# Nanobody variants against a Polaribacter DUF6970 domain-containing protein

The target is a DUF6970 domain-containing protein from Polaribacter.

Target sequence: MKLKTIFLLLIFVVFSCNDKNEVSLVCGVENPIEELAFLNEIKNNIDRIDCAGKSAIIQYIYKSEIVFEVNICDQIADGQTSVYNCSGEVVCTFGGIAGVNTCPDFDKLRTDKIILYGN

Starting nanobody, numbered sequentially along the chain: EVQLVESGGGLVQPGGSLTLSCAASGFDFSGVTMAWYRQAPGKKRELVAAIKTDGIAYYMDSVKGRFTISRDNAKNSVYLQMNSLRAEDTAVYYCARLFDNTFDIASWGQGTLVTVSS

Predicted structure:
């Protein structure tokens, strides 16, 4: 009367542990390129401009945070790249004529590359 | 509310000059890069010139030596002095606010038309 009831409860707990229906969120949203206002503005403005090069918006993990690398066509900016956090704040800039790199470790430390947009 | 209002467009003969102005409001003007883009009929917008917060200016190759971008942070204004105008400079000119010190576009003005025609 005592041990059999406890055994059945343990089996039920084990079977309930694997939930495969969880949706993966990025910055609290399912689709950051459409749902983060600053990224959507950047994407739409990339589509409006004429340039010889290619532009991209790329998601990474950097220092345990989700970040977005933005590479626009670099004909005038001389290869400047920007990195944004989930809040739309610029956390890195590198390239360009000034030569200032605010994240010299970015190339080495970034992981989990996902291309969100490219043309 | 962010607002960018361009003025100074018009009809000018080849070799002539115009000064475009953009009055900005609704954001920290001194903290962001400002730019001029232009759009000819049936084409996409192309970057003409940009000016960073430190006053360093950048130009597309075809306008170097002819155009000068400047900013006045006290008046929240950006300017484009256009000299030695050519027929291929005919376009709608847009003032743009960029995110921080990047070249990523945050917002546009409504544009001002420049027509260079004999």
């Amino acid at each position: 009367m005592k041990l059999k009831t406890i055994f059945l409860l343990l089996i039920f707990v084990v079977f309930s542990c694997n939930d495969k229906n969880e949706v993966s969120l990025v910055c609290g949203v399912e689709n950051p390129i459409e749902e983060l206002a600053f990224l959507n503005e950047i994407k739409n403005n990339i589509d409006r401009i004429d340039c010889a090069g290619k532009s991209a918006i790329i998601q990474y993990i950097y220092k345990s945070e989700i970040v977005f690398e933005v590479n626009i066509c670099d004909q005038i900016a001389d290869g400047q790249t920007s990195v944004y956090n989930c809040s739309g704040e610029v956390v890195c800039t590198f390239g360009g004529i000034a030569g200032v790199n605010t994240c010299p470790d970015f190339d080495k430390l970034r992981t989990d590359k996902i291309i969100l947009y490219g043309n | 509310e962010v607002q960018l209002v361009e003025s100074g467009g018009g009809l000018v003969q080849p070799g002539g000059s115009l000064t475009l102005s953009c009055a900005a409001s609704g954001f920290d003007f001194s903290g962001v890069t400002m730019a001029w883009y232009r759009q000819a009929p049936g084409k996409k917008r192309e970057l003409v010139a940009a000016i960073k917060t430190d006053g360093i200016a950048y130009y597309m190759d075809s306008v170097k030596g002819r155009f000068t971008i400047s900013r006045d942070n006290a008046k929240n204004s950006v300017y484009l002095q256009m000299n030695s105008l050519r027929a291929e400079d005919t376009a709608v000119y847009y003032c743009a606010r960029l995110f921080d010190n990047t070249f990523d576009i945050a917002s546009w003005g409504q544009g001002t038309l420049v027509t260079v025609s004999s």

All structures and binding effects described here are computed, and none is measured in the laboratory.

## 1. D100P

Against the starting design, D100P is predicted to bind far more weakly. D100, in the binder's CDR3, rests against target V90, and with proline the binder cannot be placed reliably. Proline restricts the backbone, which the loop may tolerate poorly in this sequence.

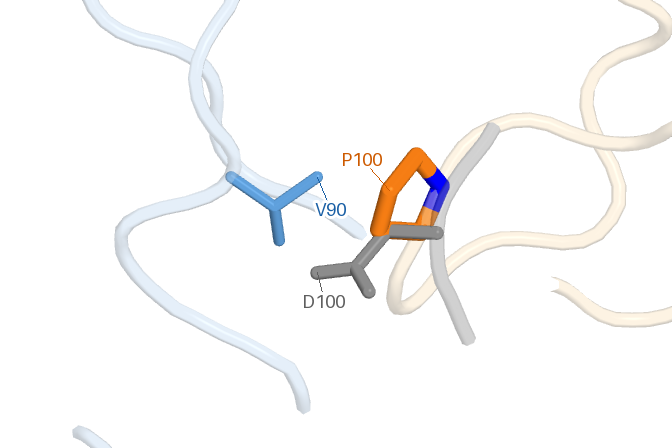
D100P overlaid on the earlier pose near target V90, with the old side chain gray, the new one orange and the target blue. Dashes in these pictures mark polar contacts in a single prediction; the text goes by what most predictions agree on, which may be fewer bonds.

## 2. T102S and A106D

This variant is expected to lose much of its affinity. Binder T102 contacts target S82 and V90 and hydrogen-bonds to Y84, while binder A106 grazes target E41. The variant's placement is uncertain. Losing a methyl group or bringing an acid near E41 could each contribute.

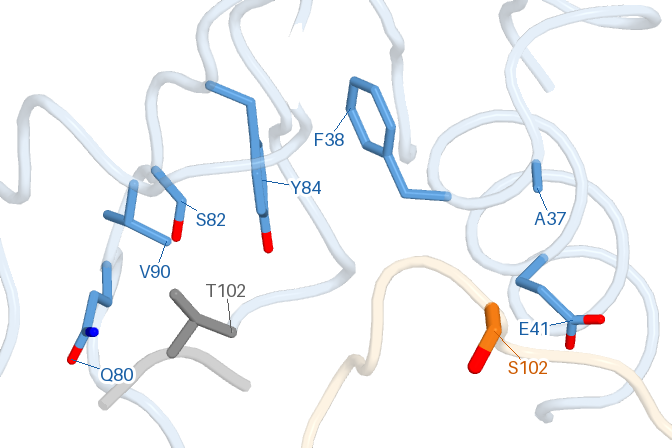
T102S overlaid on the earlier pose, with target residues including S82, Y84 and V90.

## 3. F103W

The computed verdict on F103W is a large gain. In CDR3, F103 lies against target A77 and Q80. Tryptophan keeps the Q80 contact and hydrogen-bonds to the backbone of target D78, which phenylalanine's ring cannot do.

Binder framework residues Y37 and L47 also engage target Q75, although binder Y58 leaves target I97 and binder D104 loses its hydrogen bond to target S82. The benefit may therefore involve a wider adjustment. This variant becomes the running best.

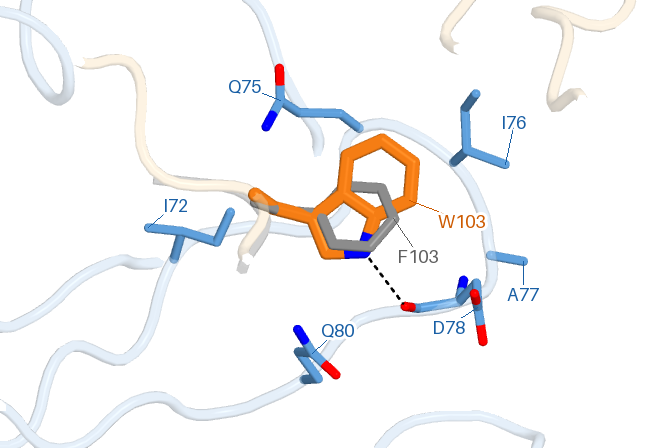
F103W with target residues including Q75, A77, D78 and Q80.

## 4. D104V

D104V is predicted to weaken binding greatly. Binder D104, in CDR3, sits against target I42, V70 and Y84 and hydrogen-bonds to Y84. Valine's side chain cannot form that bond, and no dependable binding mode emerges, suggesting that the polar contact matters in this background.

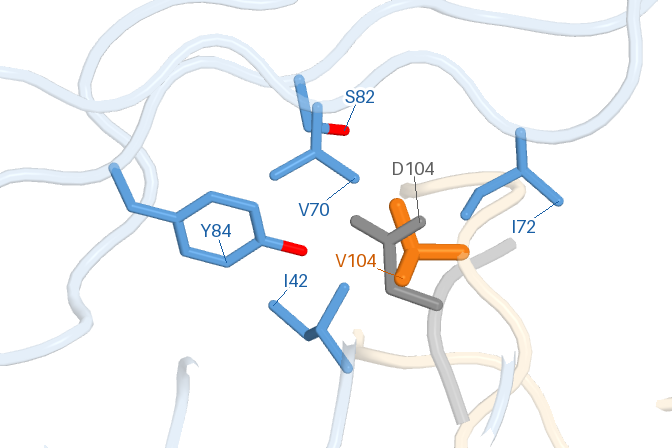
D104V with target I42, V70, I72, S82 and Y84.

## 5. D100P, W103F and D104V

Modelling these substitutions gives severely impaired binding. They replace the binder residue beside target V90 and remove the side chains that hydrogen-bond to target D78 and Y84. The resulting complex is too uncertain to show what replaces those contacts.

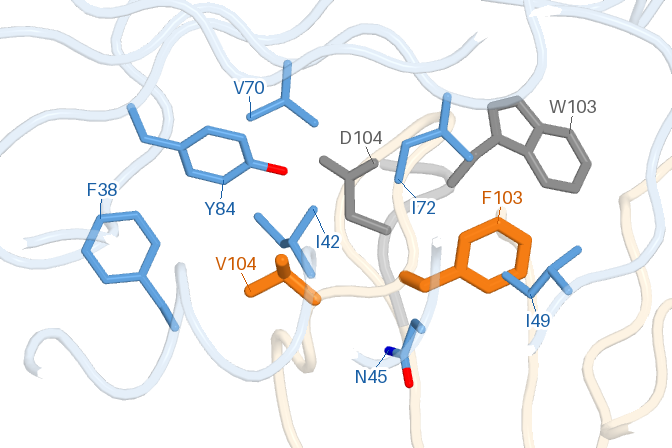
D104V and W103F with target residues including I42, V70, I72 and Y84.

## 6. N101P

Relative to the running best, N101P is predicted to bind far more weakly. The backbone of binder N101 hydrogen-bonds to target Q80. Proline lacks an amide hydrogen and could distort this part of CDR3, although the variant yields no reliable structure to confirm it.

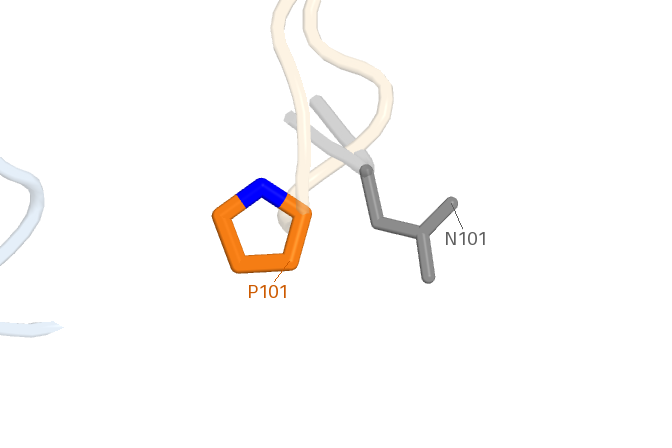
N101P, with no target residue close enough to be drawn.

## 7. K52H, F99M and D104V

This variant is expected to lose considerable affinity. Binder K52, in CDR2, only brushes target Q80, whereas binder F99 nestles against target F38, I42 and Y84. Removing that ring together with the D104 carboxylate may loosen the grip on this patch, but the new contacts are unresolved.

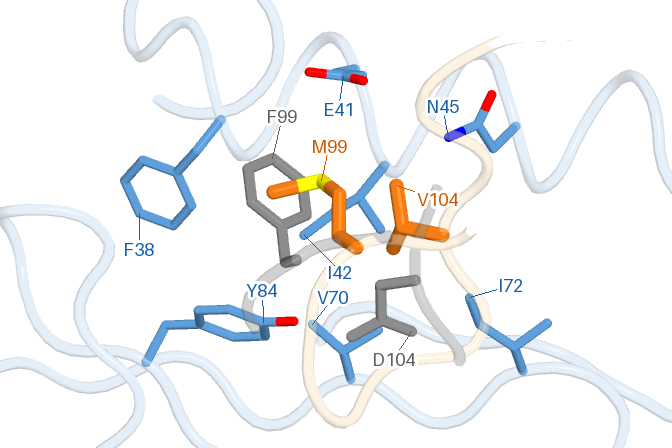
D104V and F99M with target residues including F38, I42, V70 and Y84.

## 8. I105L

The computed verdict on I105L is a large loss. Binder I105 meets target N45 through both packing and a backbone hydrogen bond, and the leucine variant has no well-defined placement. Since both residues are hydrophobic and equal in size, the shape of isoleucine may matter here.

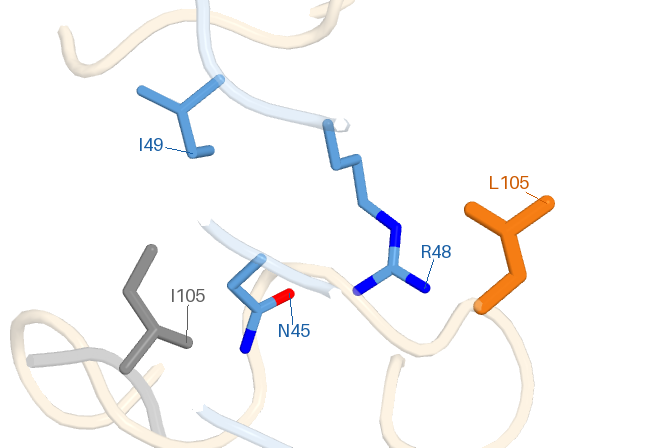
I105L overlaid on the earlier pose, with target N45, R48 and I49.

## 9. D100P and D104V

Together, D100P and D104V are predicted to weaken binding sharply. The two binder aspartates contact target V90 and the patch around target Y84, respectively, and their replacements cannot be positioned with confidence. Keeping W103, unlike in variant 5, does not rescue the pair.

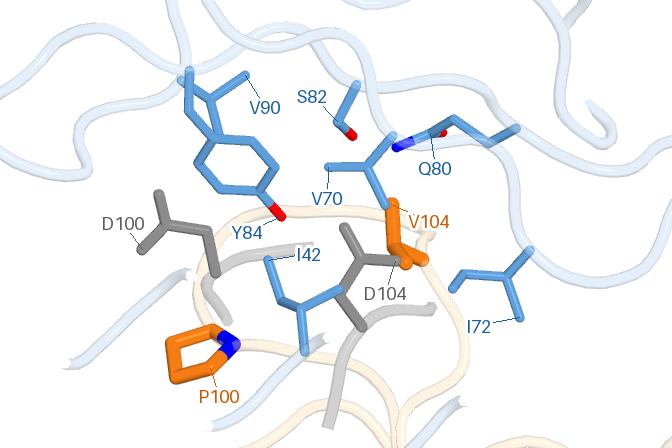
D104V and D100P with target residues including I42, V70, Y84 and V90.

## 10. I105T and A106G

Modelling I105T with A106G gives greatly impaired binding. The original residues lie against target N45 and, lightly, E41, while the variant's contacts are uncertain. Threonine offers less hydrophobic surface and glycine adds flexibility, so either might unsettle the end of CDR3.

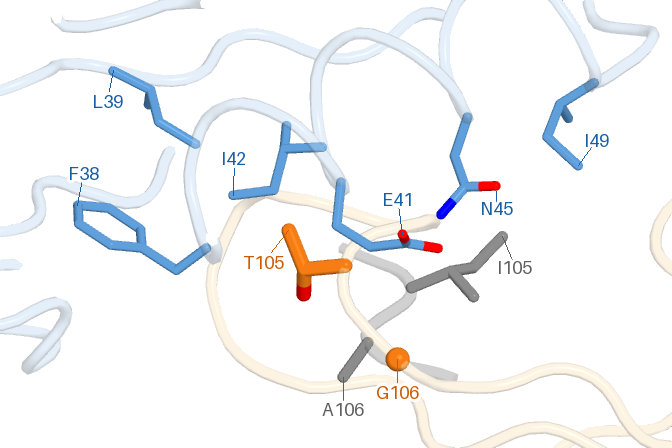
I105T and A106G overlaid on the earlier pose, with target residues including E41, N45 and I49.

## 11. T33N and D104V

Compared with the running best, this variant is predicted to bind far more weakly. Binder position 33, in CDR1, makes no persistent target contact before or after. Binder V104 reaches target I42, V70 and I72 but gives up the Y84 hydrogen bond, and binder N101 loses its bond to target Q80. Unlike D104V alone, the pair has a defined placement, yet the new packing apparently falls short here.

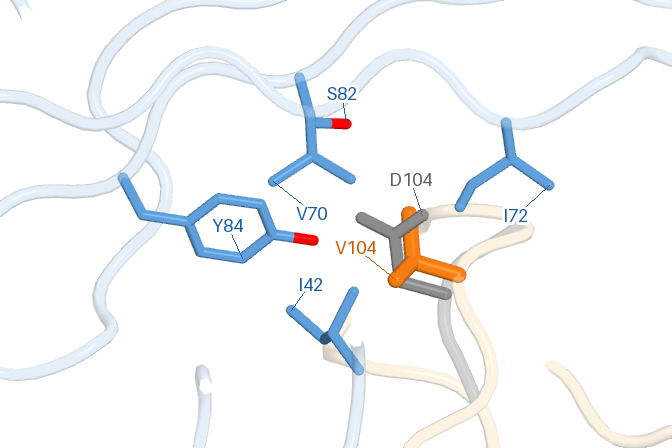
D104V with target I42, V70, I72, S82 and Y84.

## 12. A106K

The A106K variant is expected to keep roughly the affinity of the running best. Lysine, like alanine, only skims target E41, so the opposite charges seem to add little. Binder D104 loses its packing against target I42, as does binder I105 against target N45. The substitution is not retained.

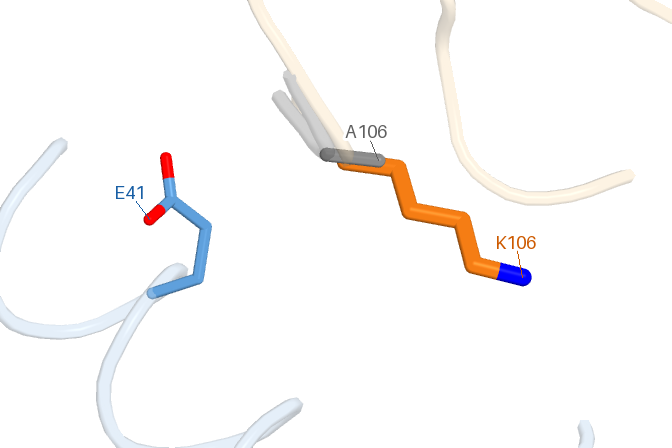
A106K beside target E41.

## 13. D100E

The computed verdict on D100E is neutral. The longer side chain keeps the negative charge but meets target V90 more lightly, suggesting that close packing there contributes little. The running best still carries F103W alone.

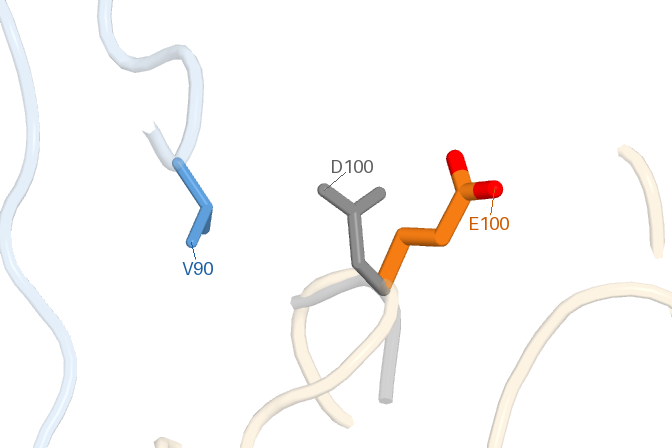
D100E beside target V90.

## 14. Y58F and D100E

Y58F with D100E is predicted to leave binding essentially unchanged. Binder Y58, in CDR2, contacts target I76 and D78, and phenylalanine keeps only D78. Binder E100 again grazes target V90, and binder N101 loses its backbone bond to target Q80. The tyrosine hydroxyl appears dispensable, but neither substitution is carried forward.

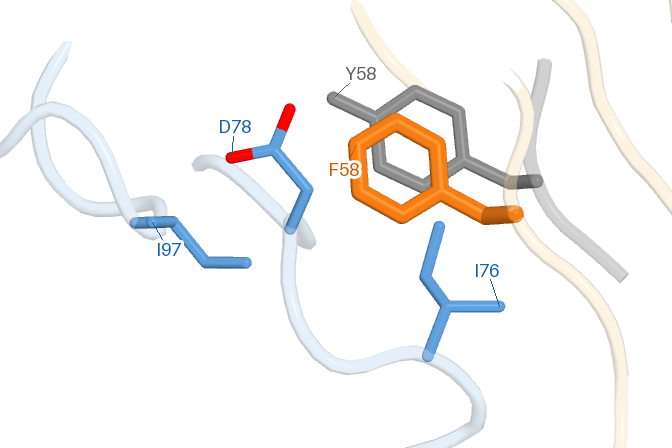
Y58F with target I76, D78 and I97.

## 15. T33N, D100P and W103F

Modelling these substitutions gives improved binding, and the variant becomes the running best. Binder N33 makes no lasting target contact, and binder P100 only brushes target V90. Binder F103 gives up tryptophan's contacts with target D78 and Q80 and leans on I76. Elsewhere, binder Y58 and M60 gain contacts with target I97 and Q75, respectively, while binder D104 leaves target I42.

This sequence differs from variant 1 only by T33N, so asparagine accounts for their very different predictions. The contacts do not explain why, although an indirect effect on loop conformation is plausible.

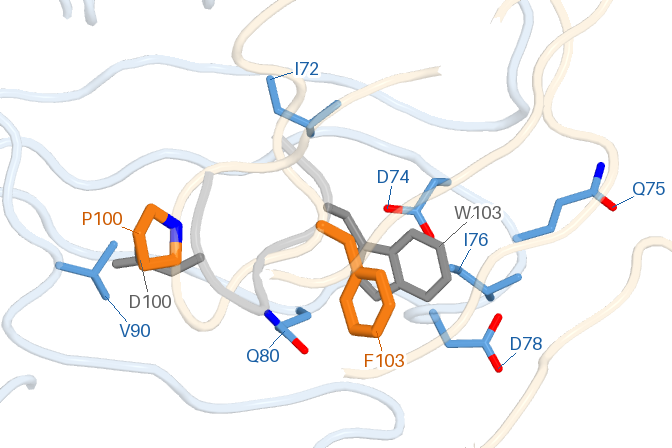
W103F and D100P with target residues including I76, D78, Q80 and V90.

## 16. A50F and D104V

Against the running best, this variant is predicted to bind more tightly, and both substitutions are kept. In CDR2, A50 scarcely reaches target I76, whereas the larger phenylalanine settles against it. At binder position 104, hydrogen bonds to target S82 and Y84 give way to hydrophobic contacts with target I42, V70 and I72.

Every earlier variant containing V104 fares poorly. The surrounding substitutions may now let valine fit, or F50 may offset its cost; no variant separates these possibilities.

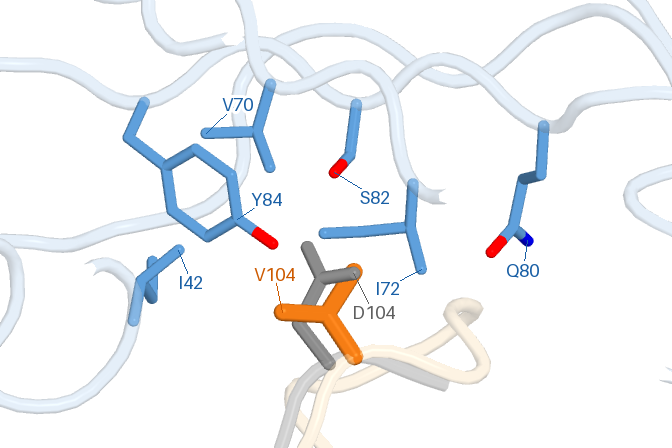
D104V with target residues including I42, V70, I72 and Y84.

## Overall best design

The best design is variant 16, which carries T33N, A50F, D100P and D104V and is predicted to bind far better than the start.

Final sequence: EVQLVESGGGLVQPGGSLTLSCAASGFDFSGVNMAWYRQAPGKKRELVAFIKTDGIAYYMDSVKGRFTISRDNAKNSVYLQMNSLRAEDTAVYYCARLFPNTFVIASWGQGTLVTVSS

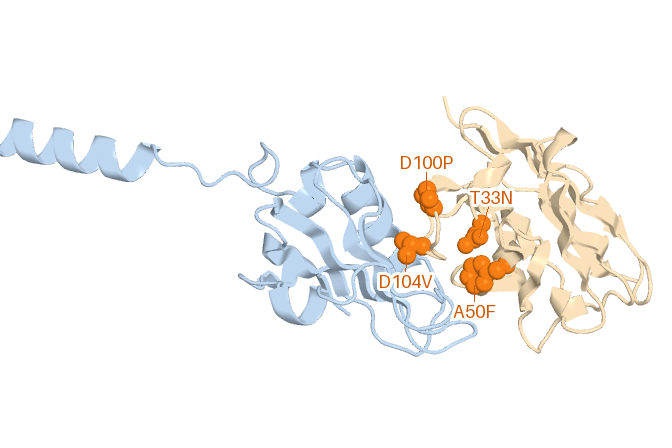
The final complex, with the target pale blue, the binder pale orange and side chains that differ from the start as orange spheres.

## What the target wants from a binder

The predictions favor a CDR3 that covers the target's hydrophobic surface, with binder F99 against target F38, I42 and Y84, and binder I105 against target N45 and I49. Binder position 103 suits an aromatic ring: tryptophan in the starting background, with phenylalanine serving alongside N33 and P100. Binder position 104 favors a hydrogen-bonding aspartate in most backgrounds, and valine succeeds only in the design that also has N33, F50, P100 and F103.

In that design, binder L47, F50 and Y58 surround target I76 with nonpolar and aromatic side chains. The framework adds hydrogen bonds from Y37 to target Q75, from W108 to target N45, and from the R45 backbone to target R48 and D50, although no variant tests these.

The predictions tolerate Y58F, D100E and A106K without rewarding them. They disfavor N101P, I105L, the pairs T102S with A106D and I105T with A106G, and D100P without T33N. Proline at 100 and valine at 104 are best judged together with the rest of the binder sequence.